# Mutations in a minibinder against Zymomonas mobilis ribonuclease H

The target was ribonuclease H from Zymomonas mobilis subsp. mobilis.

Target sequence: MPDSSTQDKIVMIATDGACKGNPGFGGWGALLRYQGHEKAISGSENPTTNNRMELQAVIEALSCLKKPCQIELSTDSKYVMDGLTRWIHGWQKNGWLTAAKKPVKNADLWKQLLALTRQHDIAWKWVKGHAGHPDNERADQLASDAAIALMQQEKA

Starting binder: LDALIERYLAQLEPPAREYYEELRRRARRGGEEALTEFRQSLLIIGVPREIVEEVRRRYEALARAQ

This is the structural model for those sequences.
Amino acid sequence: MPDSSTQDKIVMIATDGACKGNPGFGGWGALLRYQGHEKAISGSENPTTNNRMELQAVIEALSCLKKPCQIELSTDSKYVMDGLTRWIHGWQKNGWLTAAKKPVKNADLWKQLLALTRQHDIAWKWVKGHAGHPDNERADQLASDAAIALMQQEKA
Amino acid sequence: LDALIERYLAQLEPPAREYYEELRRRARRGGEEALTEFRQSLLIIGVPREIVEEVRRRYEALARAQ
């Protein structure tokens, strides 16, 4: 029965970002589950972009963890997926520049994310949006609600 | 183990594959930071955790033997 103790130590994370406009009112949301416990976190920003909020959600979720963890992290963000699987290695080699020798967009957040990923063992679960992933639907709602709340607050 | 890892790396586009291969070489020579980065990169491209942990153990043993 040695396998059951390893399964009990995995943190399940779902993240999402939302933004009204580009730039506009944005929100990020994350849901963390560990050994039957659940934590929901969210935040907002204006002005921002959807891509920044998707990155922020992952950063904030990982920042909640006080010790090195084994993590299964799910996101439907193509931007996060493409960055981590295709782009980030070139950016590190060339000093965070695009092919046109301009600073990589959102390099500040990419650097923060990379540092956090080095502290943990993260199995990335690249999910398709609206494919029936309840935790990601909840993370989406957290992000959307945060963006809307900030928009309403600023109109008041 | 090596053949399995090579199958995962062979699925990468050439620029990324060359980066992973260089990282693998550095990790095999005992670079602790390179090993950490290589492990994380394998997790990103879908290598199962059990296999990644076995890579860590084997490469750390290689470093001690050098």

All structures and effects on binding described here were computed predictions, not measurements.

## Binder helices 2 and 3 and their neighbours

Y20F+E37A+E50D was made on the starting binder, which served as the template (the best design so far). That binder had no reliable placement on the target, so no contacts could be assigned to its Y20, E37 or E50, in helices 2, 3 and 4. The mutations were predicted to render it less potent at binding. The mutant could not be placed either, which left the loss unexplained, and it was discarded.

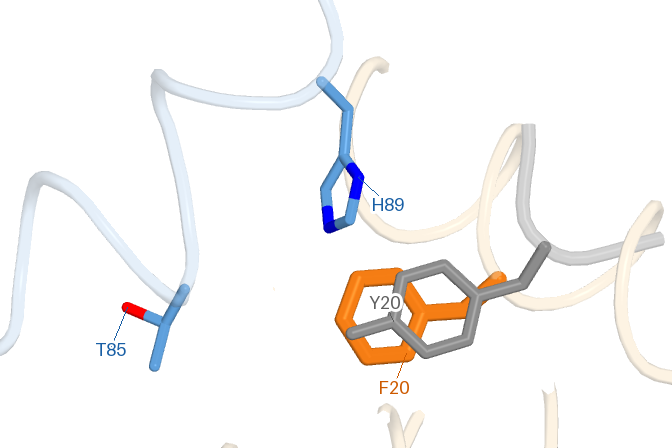
Binder Y20F is shown with target T85 and H89, with the old side chain in gray, the new one in orange and target residues in blue. Throughout, dashed lines are the polar contacts of just the one model drawn; the text counts only contacts that most of the models share.

Y20F+E37S+I44V altered helices 2 and 3 of the same template, again at residues with no assignable partners. The computed outcome was a loss of binding. No dependable complex emerged to suggest a cause, and the template was kept.

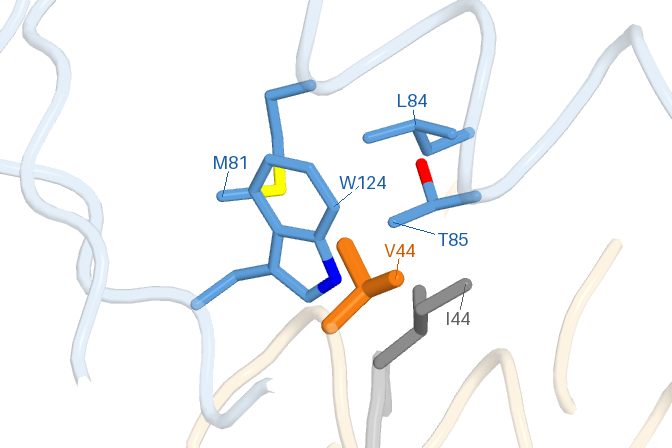
Binder I44V is shown with target M81, L84, T85 and W124.

A3E+R26A+Q40R changed one residue in each of helices 1, 2 and 3, none with known contacts. As far as predicted binding went, the combination was highly beneficial, and it became the template. The binder now adopted a defined position, with its R40 lying against target R118, while its E3 and A26 made no lasting contact. Arginines can stack their flat guanidinium groups despite their like charge, which may have helped here, although this mutant alone did not separate the three mutations.

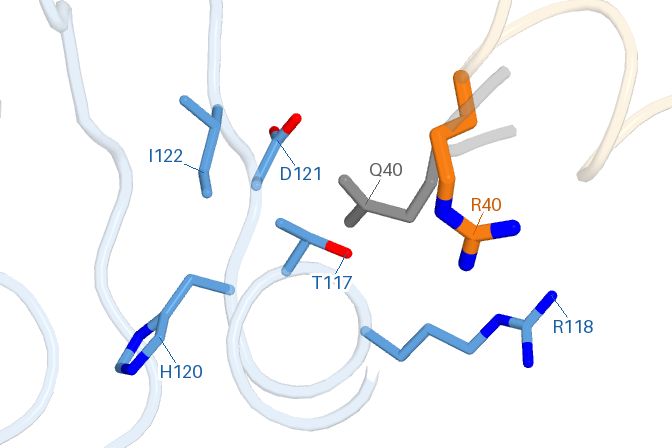
Binder Q40R is shown with target T117, R118, H120, D121 and I122.

Y19A+I44R+R49I replaced three contacting residues. Binder Y19, in helix 2, had rested on target H89. Binder I44 had packed against target L84, T85 and W124, with a backbone hydrogen bond to target W126. Binder R49, in helix 4, had formed a salt bridge with target D121 and hydrogen bonds to the target backbone at I71 and D121. Against the template, the mutant lost heavily on predicted affinity and was dropped. It no longer settled reliably on the target. Removing an aromatic ring, putting a charge on a hydrophobic patch and deleting a polar anchor were all plausible causes, but none was isolated.

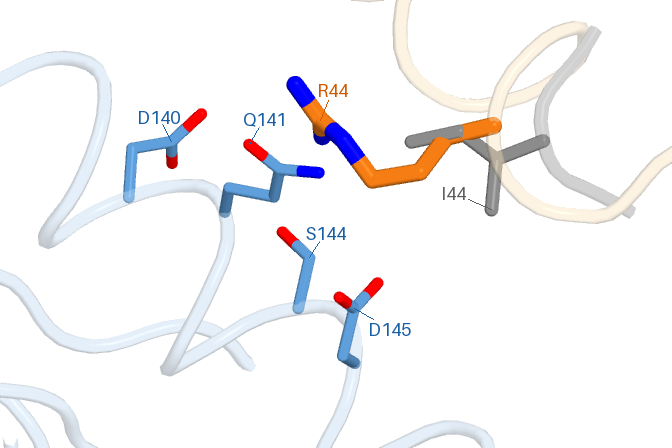
Binder I44R is shown with target D140, Q141, S144 and D145, with the old binder laid onto the new pose.

R40Q restored the original glutamine at the helix 3 position that had touched target R118. With this mutation, the complex was expected to form far less readily, so R40 was retained. The binder lost its defined position even though its E3 and A26 remained, showing that the earlier gain depended on the arginine. Glutamine probably lacked the reach or the broad, flat end needed at this site.

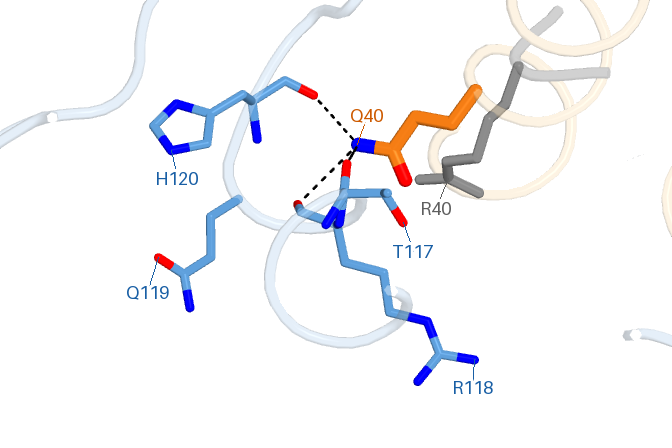
Binder R40Q is shown with target T117, R118, Q119 and H120.

## Around target R86 and R118

P15E+S41F+E53R changed residues in helices 2, 3 and 4 that had no persistent contact with the target. The mutant's modelled engagement intensified, and it became the template. Binder E15 lay against target R86 and formed a salt bridge with it, binder F41 packed against target T85, and binder R53 found no steady partner.

Nearby contacts also shifted. Binder E13 exchanged its salt bridge with target R86 for packing, and binder E22 gained a salt bridge with target K93. Binder A16 met target T85, while binder I44 and I45 lost touch with it. The new charge pairs and the aromatic contact could each have contributed.

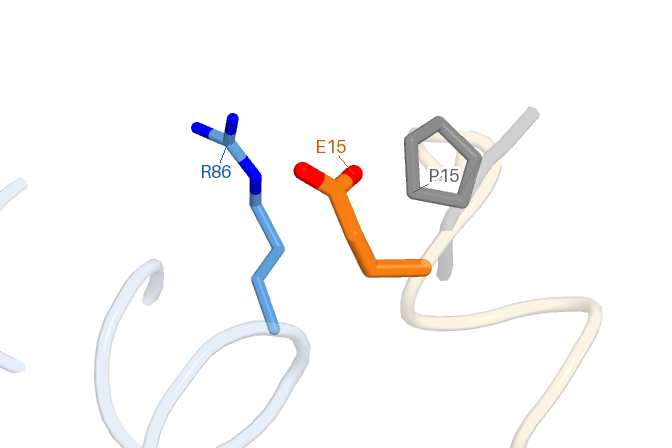
Binder P15E is shown with target R86.

E15Q+Y19T+L43Y altered the binder's partners for target R86 and H89, together with L43 in helix 3. That leucine had packed against target I122 and A123 and shared a backbone-to-backbone hydrogen bond with target W124. The mutations were predicted to leave the binder less potent than the template and were not kept.

Binder Q15 still touched target R86, but a hydrogen bond to its backbone replaced the salt bridge. Binder T19 and Y43 kept their predecessors' contacts, and binder E22 and I44 gained packing against target H89 and T85, respectively. The missing charge pair was a plausible cause, though a poorer fit at binder position 19 or 43 could not be excluded.

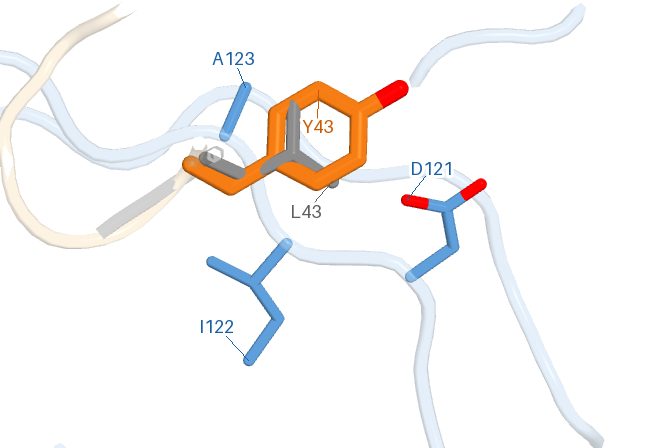
Binder L43Y is shown with target D121, I122 and A123.

A16E+R40E placed glutamates where binder A16, in helix 2, had touched target T85 and binder R40 had touched target R118. The predicted outcome was a large loss of binding, and the template stood. The mutant could not be placed with confidence. A glutamate beside target R118 might have seemed complementary, but the result agreed with R40Q in suggesting a need for arginine's shape. Crowding at binder position 16 may also have played a part.

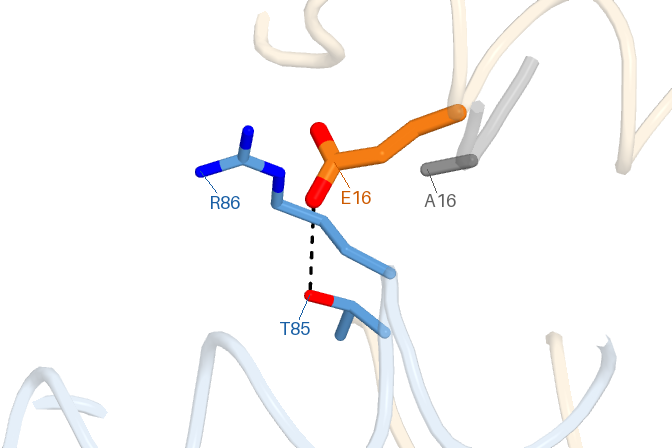
Binder A16E is shown with target T85 and R86.

E37S replaced the helix 3 glutamate that had formed a salt bridge with target R118. For predicted binding, the mutation was roughly neutral, and it was not carried forward. Binder S37 had no steady partner, the close approach of like charges between binder R40 and target R118 disappeared, and binder E22 and R53 gained contacts with target H89 and M1, respectively. Either the salt bridge was worth little, as is common on exposed surfaces, or these shifts offset its loss.

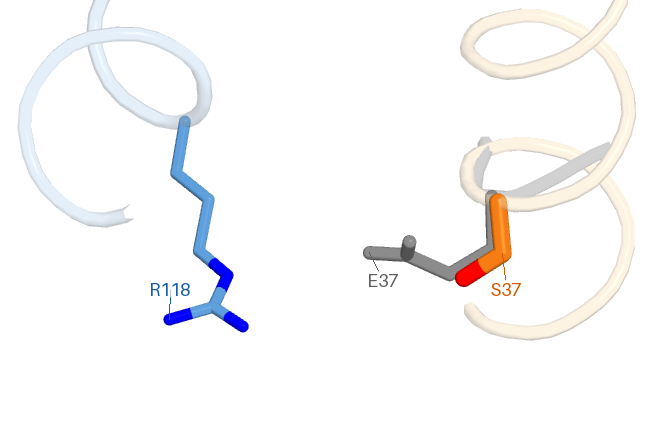
Binder E37S is shown with target R118.

## The binder's outer helices and the target T85–H89 surface

I5L+R58A changed residues in helices 1 and 4, neither in sustained contact with the target. Against the template, the mutant won on predicted affinity and replaced it. Neither new residue engaged the target, so the contacts did not explain the gain. Leucine and alanine both favor helices, and a steadier binder fold was one possibility.

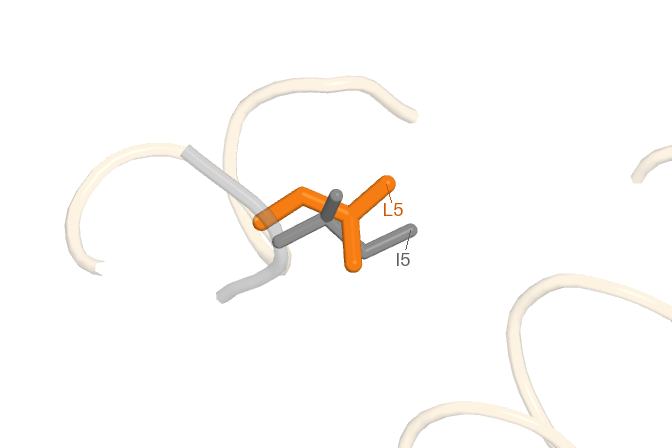
Binder I5L is shown with no target residue close enough to be drawn.

L1S+E15P+R39E changed the N-terminal residue, which had no steady partner, and the binder residues that had formed salt bridges with target R86 (E15) and target D121 (R39, in helix 3). With these mutations, the complex was expected to form less readily, and the template was unchanged. Binder P15 only grazed target R86, and binder S1 and E39 made no lasting contact. Binder E13 switched from packing back to a salt bridge with target R86, apparently without making up the difference. Either lost charge pair could have mattered, and an acid probably suited target D121 poorly.

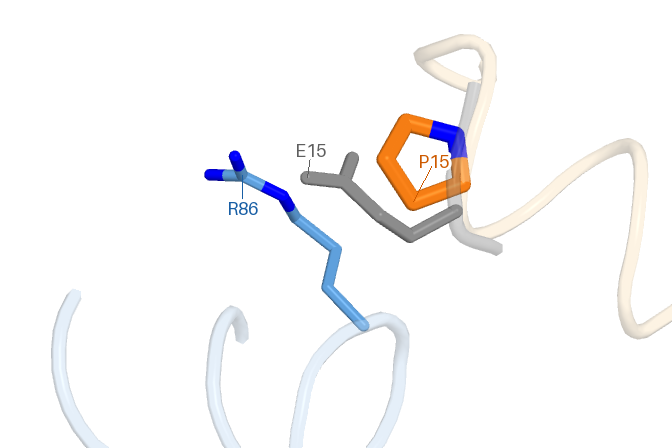
Binder E15P is shown with target R86.

E13R+I45H altered a loop residue that had rested against target R86 and a helix 3 residue that, in this template, again touched target T85. The mutant's modelled engagement faded, and it was set aside. Binder H45 kept the packing and added a hydrogen bond to the backbone of target T85. Binder R13 stayed against target R86, now with like charges close together, while binder E15 lost its packing and salt bridge there and binder A16 left target T85. Repulsion may have disrupted this patch, suggesting that the arginine pairing seen at target R118 did not transfer to R86, though I45H could have shared the blame.

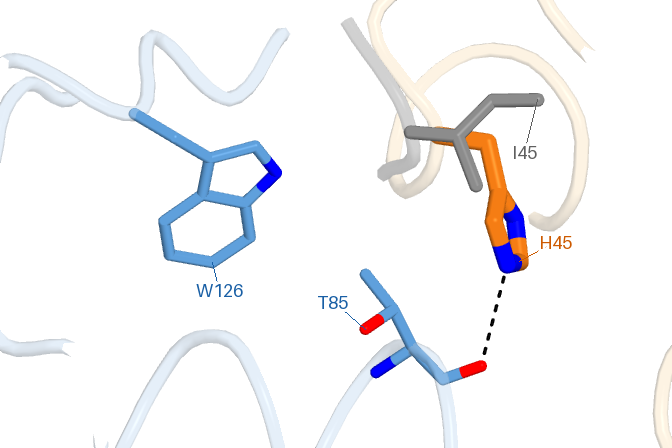
Binder I45H is shown with target T85 and W126.

V52A shortened a helix 4 side chain that had no stable target contact. It was predicted to render the binder more potent and was adopted. Binder A52 made no steady contact either, and the only change was that binder R49 stopped packing against target A123. The contacts offered no clear explanation, but alanine's greater helix propensity may have helped.

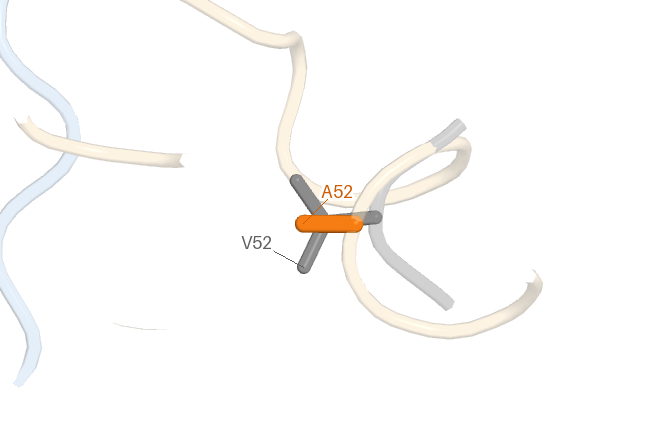
Binder V52A is shown with no target residue near enough to be drawn.

Y19F removed the hydroxyl from the helix 2 ring that had rested on target H89. The computed outcome was no real change in binding, and Y19 was retained. Binder F19 kept that contact, although the salt bridge from binder E22 to target K93 and the packing of binder I44 against target T85, present in the template, were lost. The hydroxyl therefore appeared dispensable.

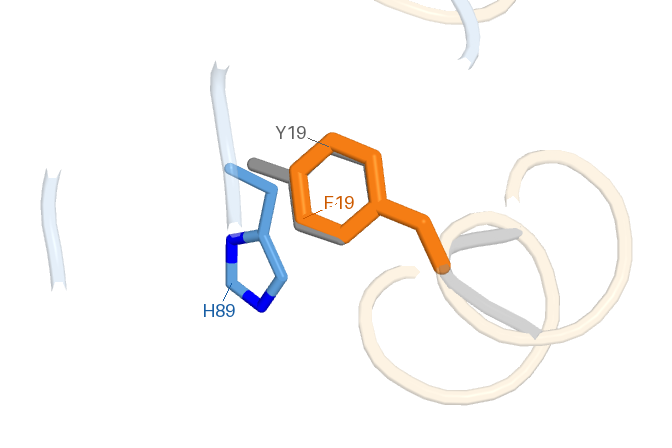
Binder Y19F is shown with target H89.

## The whole interface

The best design was the V52A mutant, which carried A3E+I5L+P15E+R26A+Q40R+S41F+V52A+E53R+R58A in all. It was predicted to bind far better than the starting binder, through a confidently modelled interface.

Final binder: LDELLERYLAQLEPEAREYYEELRRAARRGGEEALTEFRRFLLIIGVPREIAREVRRAYEALARAQ

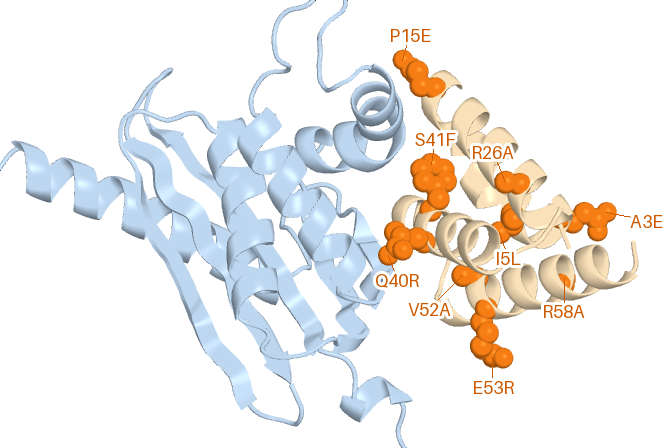
The final complex is shown with the target in pale blue, the binder in pale orange and the side chains that differ from the start as orange spheres.

The predictions most clearly favored arginine at binder position 40, which in the final complex lay against target R118 and hydrogen-bonded to the backbone of target T117. On the less direct evidence of combined mutations, they favored aliphatic residues at binder positions 43 and 44, covering target L84, T85 and I122–W124, and arginines at binder positions 39 and 49 for target D121. Along the target's T85–H89 surface, they favored acids at binder positions 13 and 15, a small residue at 16, and hydrophobic residues at 41 and 45. Tyrosine and phenylalanine served about equally at binder position 19, and the salt bridge from 37 appeared optional. Away from the interface, helix-forming residues were preferred, most clearly alanine at 52.

The predictions argued against replacing binder R40, even with an acid that seemed to complement target R118. With less certainty, they also disfavored arginine at binder position 13 or 44, glutamate at 16, and removal of the charges at 15, 39 and 49.